# Refining a minibinder against biotin carboxyl carrier protein

A methionine right beside the lysine that normally carries biotin marks this site on the biotin carboxyl carrier protein of acetyl-CoA carboxylase, from Planctomycetota. The binder was a 64-residue, three-helix protein. All structures were computed, and the effect of each substitution was inferred from them rather than measured.

Target: MDIKQLKDLVQLMVENDLTRVELREGETHILLRRGFPPVIAATGGAVAQPAVGAVPGAAPPAPQQTSGEVASNSPPADPNEHLIRSPMVGTFYAQHDPESPPFVNVGDEVGPDTVVCLVEAMKVFNEIKAEVSGRITKVLVKNAQAVEFDQPLFAVSLAHE

Starting binder: SMSPQEAQLELMRVVKARGSEEAPEEFKRIFDEYFRLRREGASPEAAREALRRLMIRMIRKYRQ

The predicted pose of the binder on its target:
Amino acid sequence: MDIKQLKDLVQLMVENDLTRVELREGETHILLRRGFPPVIAATGGAVAQPAVGAVPGAAPPAPQQTSGEVASNSPPADPNEHLIRSPMVGTFYAQHDPESPPFVNVGDEVGPDTVVCLVEAMKVFNEIKAEVSGRITKVLVKNAQAVEFDQPLFAVSLAHE
Amino acid sequence: SMSPQEAQLELMRVVKARGSEEAPEEFKRIFDEYFRLRREGASPEAAREALRRLMIRMIRKYRQ
């Protein structure tokens, strides 16, 4: 795959008003989607400030219970929601290896000893366990993303009753 | 006194300087201890403190 081919494809999307292009090249799958909020204003050094409340996918007309929460990176831990946090600094991996399925997906039930991810540090992959019983509701980090101590990784809906 | 994050970062620096091939396994055992304590009912705060102490002990070992 060539970067020039990617640039030509993106230009084609713009010129023809295409919103989605999928390209498969060998074992590599490339999906290009066009449609950006005013996120470009955040690239000027405020990229970590996604105060773009107008992100199209994040603004469904929720019945007022999430009015201040959508753009927040703060852990909302109050409604039976538990956050599984990293016990260490490292690199997050959602699966044991690139060819394996993820340890958990949204909707999966977990128990206290269920491995939910790996965090790599010092060339060692450490299994991170849920430490609670419940159901995964969100995955808060991306595969291969650097994570800090106590950074939320998953949201879990606890078995309330 | 170091936070658990500061202790981890310092440990990583010291081990890298020393070049020990045993350090990765020692580090893994420290984090296995964290999860063992949590499984036995230790609070998150107590388990983090134990983790911090174990990392500091390892730092001292590798500084000598």

Initially, binder helix 1 lay against target V89, F149 and that methionine, M122. Helix 2 presented F27, F31, Y34 and F35 to a largely nonpolar patch around target P87 and M88, while R48 on helix 3 paired with target D150. Each step modified the best design so far, called the reference.

## Step 1. Y34F

The Y34F variant's predicted interaction kept the strength of the reference, which stayed in place. Both rings rested on target P87, suggesting that this helix 2 hydroxyl contributed little in this pose.

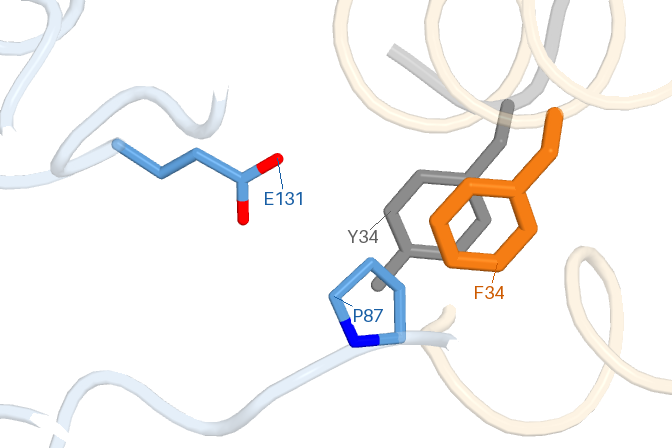
Y34F beside target P87 and E131, with the old side chain gray, the new one orange and target residues blue. In every panel, a dashed line is a polar contact in that particular model; the text counts only contacts that most of the models share.

## Step 2. F35Y

Predicted binding after F35Y was stronger, and this variant became the reference. Tyrosine met the same target residues as phenylalanine: P87, I128, K129 and E131. A hydroxyl may suit this partly charged border, but the unchanged contacts did not explain the gain.

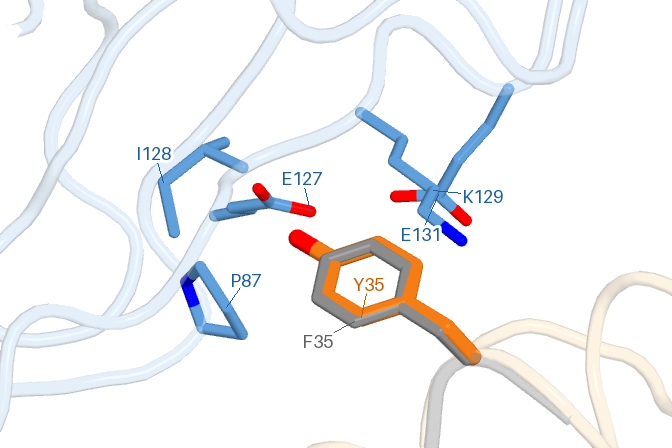
F35Y with target P87, I128, K129 and E131, the old binder laid onto the new pose.

## Step 3. A46D

With A46D, the binder was predicted to grip the target about as well as before, so the change was not kept. Neither residue at this helix 3 position made steady contact. Elsewhere, binder F31 picked up target N126, E127 and I128, while F27 lost target A121.

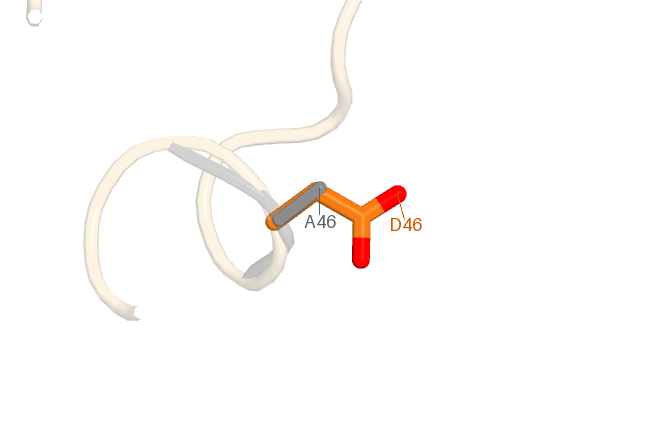
A46D, the old binder laid onto the new pose, with no target residue close enough to draw.

## Step 4. K16Q

The K16Q variant was expected to bind on par with the reference and was set aside. This helix 1 lysine had only grazed target Q11, so there was probably little to lose when glutamine made no steady contact. Binder Y35 gained a hydrogen bond to the target K129 backbone, without overall benefit.

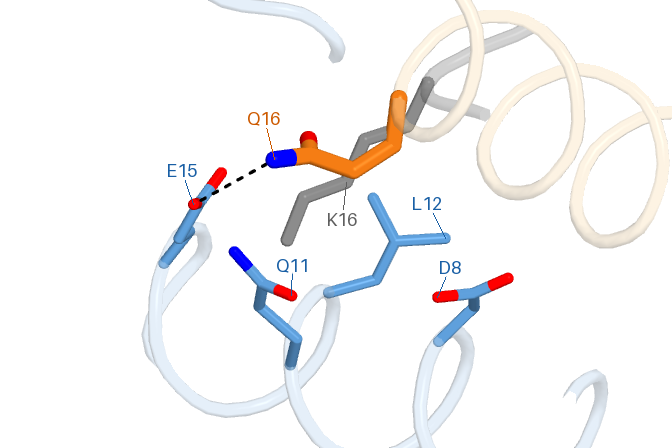
K16Q near target D8, Q11, L12 and E15.

## Step 5. F27M

The F27M variant's computed affinity was lower than the reference's, and it was dropped. The helix 2 phenylalanine had nestled against target M88, A121 and M122. Methionine held none of them, and binder F31 also lost target P87. A flexible chain apparently could not replace the broad, rigid ring.

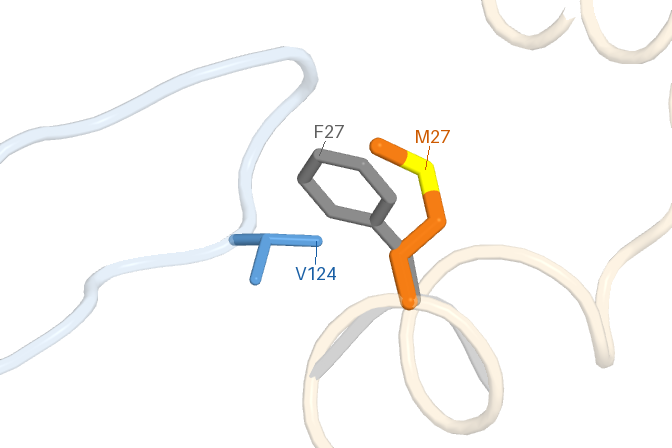
F27M with target V124, the old binder laid onto the new pose.

## Step 6. Q5M/L9T/L11M

Q5M/L9T/L11M amounted to a large predicted setback and was discarded. On helix 1, M5 retained target V89 and F149 and added E148, but the smaller, polar T9 let go of target V21, and M11 only brushed target M122. Binder R39 also lost its salt bridge to target D113. Thinner nonpolar packing was a plausible cause, though no substitution was isolated.

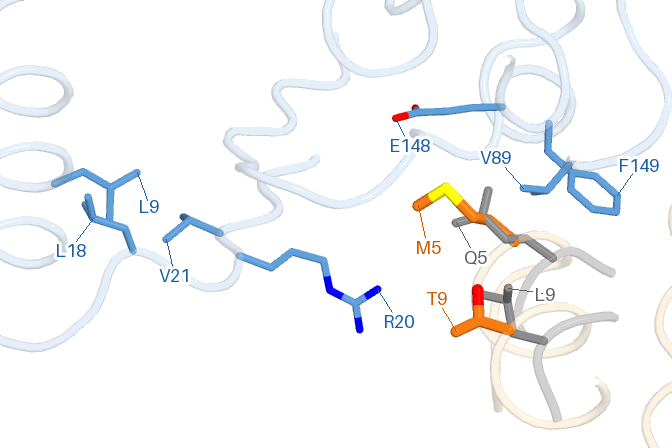
Q5M and L9T with target V21, V89, E148 and F149.

## Step 7. F27Y/Y35Q/R48E

The F27Y/Y35Q/R48E variant's modelled interaction lost much of the reference's strength, and it was rejected. No reliable pose emerged, so only the old contacts offered clues. The changes put a hydroxyl on the ring facing target M88, removed the ring at target P87, and reversed the charge paired with target D150. Any of these could have mattered.

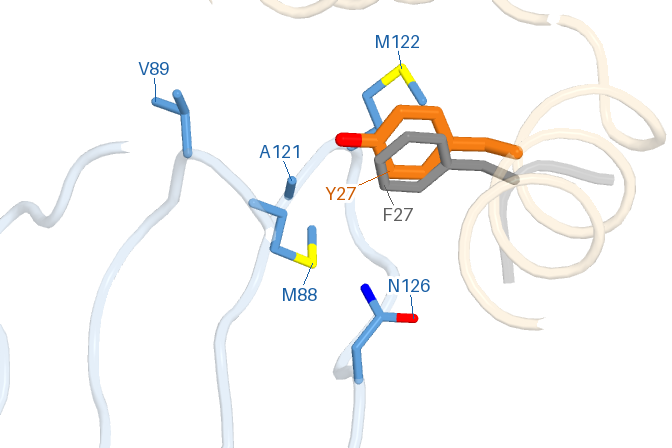
F27Y with target M88, A121 and M122.

## Step 8. E6Q/F31Q/L51A

Computed binding after E6Q/F31Q/L51A was far weaker, so the reference stood. On helix 2, Q31 kept target M88 but exchanged P87 for N126. Q6 left target L23, and A51 gave up leucine's light touch on target P87 and F149. Stripping nonpolar cover from the proline may have hurt, although the three effects could not be separated.

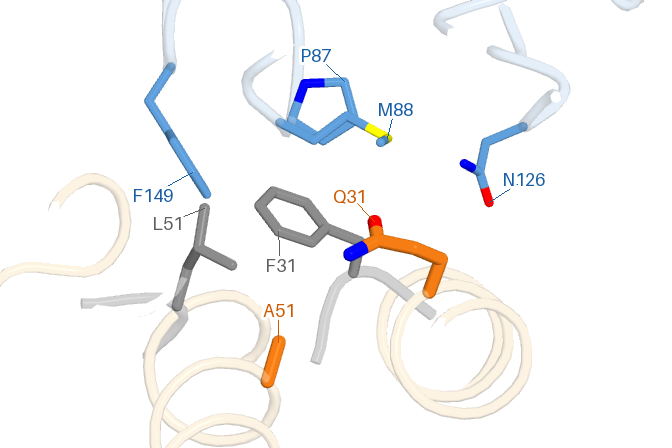
F31Q and L51A with target P87, M88, N126 and F149.

## Step 9. P24D

With P24D, the binder's predicted grip was worse, and proline was retained. It had only skimmed target M122 and V124, and aspartate still skimmed V124. However, binder F27 lost target M88 and F31 lost target P87. Proline may have helped position helix 2 and its rings, or a charge may have suited these nonpolar neighbors poorly.

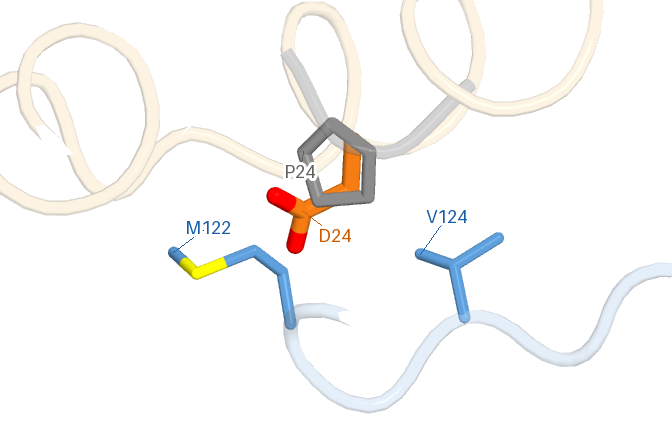
P24D beside target M122 and V124.

## Step 10. Y35E

The Y35E variant was expected to bind more weakly than the reference and went no further. Glutamate abandoned tyrosine's packing against target P87, I128, K129 and E131, barely reaching E127. The salt bridge from binder R39 to target D113 also disappeared. The position seemed to need a ring, and nearby target glutamates may have repelled another acid.

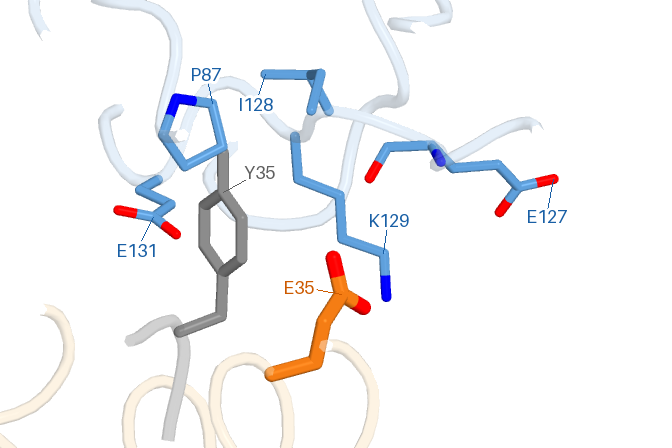
Y35E with target P87, E127, I128, K129 and E131.

## Step 11. F27L/Y34K/R63H

For F27L/Y34K/R63H, predicted affinity fell far below that of the reference, which was kept. The model could not place the binder with confidence. Two rings that had covered the target's M88 and P87 patch were gone, as was the helix 3 arginine paired with target E25, leaving individual contributions unresolved.

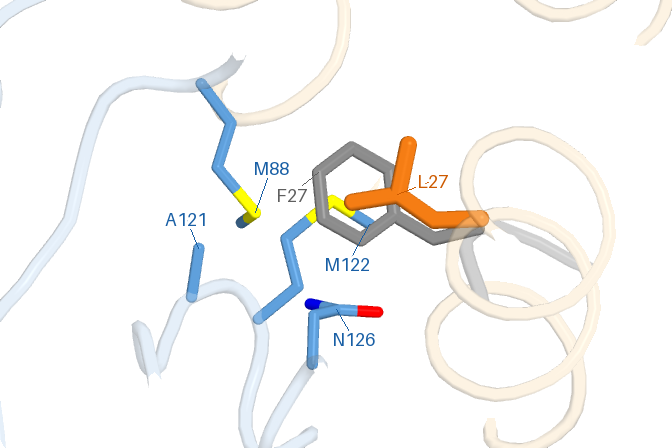
F27L with target M88, A121 and M122, the variant laid onto the earlier design's pose.

## Step 12. A42I/E45R/A46D

A42I/E45R/A46D was a predicted improvement and became the reference. None of the three original residues had made steady contact. Now the pose shifted, and I42, in the loop before helix 3, packed against target L9 and V21. D46 formed a salt bridge with target R20 and a hydrogen bond to the target E22 backbone, while binder S43 paired with that residue backbone to backbone. R45 made no steady contact.

The binder had thus engaged a target strand. Since A46D alone had been neutral, its new contacts apparently depended on the accompanying changes.

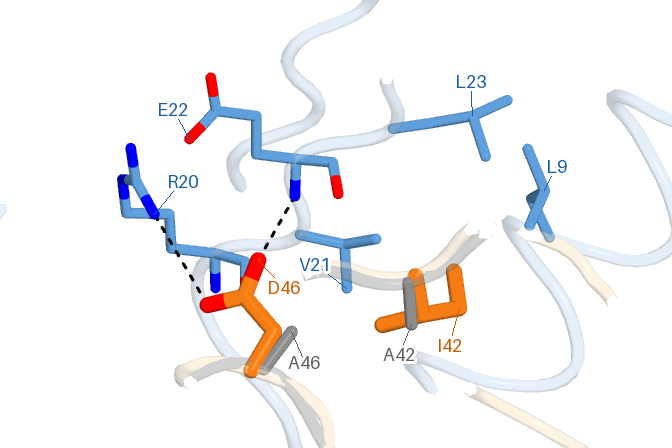
A42I and A46D with target L9, R20, V21 and E22, the old binder laid onto the new pose.

## Step 13. Y35K/I42A/L54Q

The predicted interaction of Y35K/I42A/L54Q weakened greatly against the reference, and the variant was discarded. K35 lost tyrosine's contacts with target K129 and E131, A42 lost target L9 and V21, and Q54 lost a faint contact with target N16. The pose moved, breaking the bonds from binder S43 and D46 to the target strand. Two regions suffered together, so no single change could be blamed.

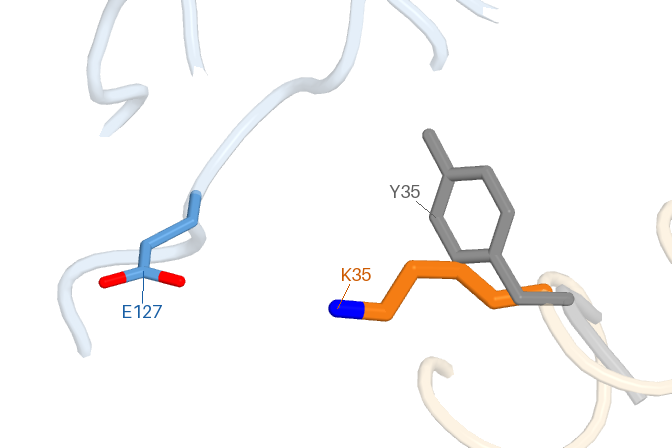
Y35K with target E127, the old binder laid onto the new pose.

## Step 14. A23L/P24M/F27M

Modelled binding after A23L/P24M/F27M was much weaker, and these helix 2 changes were not kept. L23 lost a slight touch on target M122, and M24 remained as peripheral as proline. M27 held target M122 but not M88 or A121, while binder F31 again lost target P87. This echoed step 5, although the other substitutions may have contributed.

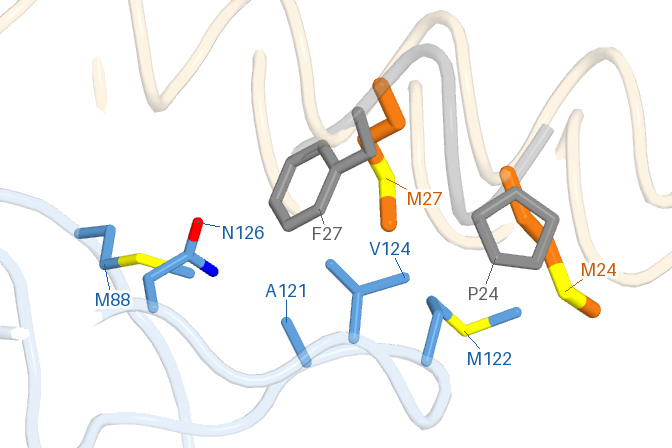
P24M and F27M with target M88, A121, M122 and V124.

## Step 15. I42A

With I42A, the binder was computed to grip the target less well, so isoleucine stayed. Alanine no longer reached target L9 and V21, and the pose shifted. Binder S43 and D46 lost their hydrogen bonds to target E22, and D46 its salt bridge to target R20. This single substitution suggested that isoleucine's nonpolar bulk anchored the loop where those polar bonds could form.

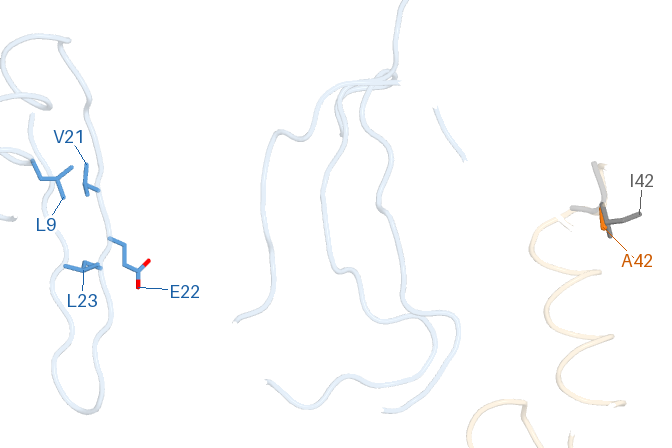
I42A with target L9, V21, E22 and L23.

## Step 16. L54R

The L54R variant was expected to bind more strongly than the reference and replaced it. On helix 3, leucine had hardly reached target N16, whereas arginine hydrogen-bonded to it. Binder Y34 also gained a hydrogen bond to target E131, and R45 packed against target R20. Since glutamine had made no steady contact here in step 13's shifted pose, arginine's reach may have mattered alongside its polarity.

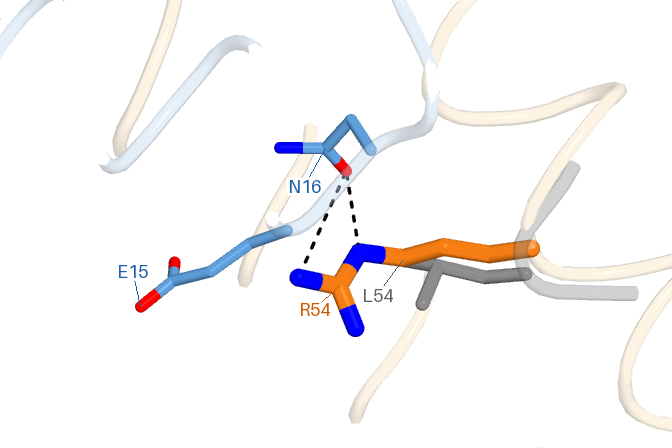
L54R beside target E15 and N16.

## What this target wants from a binder

The best design carried F35Y/A42I/E45R/A46D/L54R. It was predicted to bind far better than the starting binder, with a confidently modelled interface.

Final binder: SMSPQEAQLELMRVVKARGSEEAPEEFKRIFDEYYRLRREGISPRDAREALRRRMIRMIRKYRQ

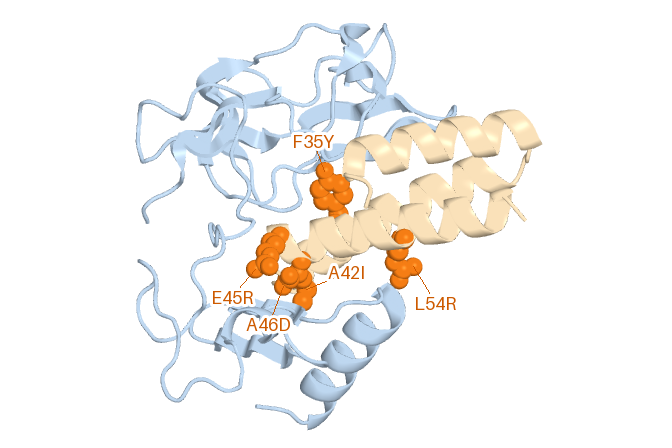
The final complex, with the target pale blue, the binder pale orange and side chains that differ from the start as orange spheres.

The predictions favored an aromatic face on helix 2: F27 against target M88, A121 and M122, F31 over target P87 and M88, and tyrosine at 35 beside target I128, K129 and E131. Proline was preferred to aspartate at binder position 24. Binder Q5, Q8 and R48 added polar bonds to target F149, V89 and D150, respectively, though none was tested alone.

They also favored a second foothold, with a bulky nonpolar residue at binder 42 against target V21, supporting bonds from S43 and D46 to the target strand at R20 and E22. A long hydrogen-bond donor, arginine, suited position 54 opposite target N16. The separate value of R45 remained unknown.

The predictions disfavored replacing the ring at 27, putting charged residues at 24 or 35, and shrinking 42 to alanine. Where a side chain barely reached the target, a change helped only when it came with new contacts.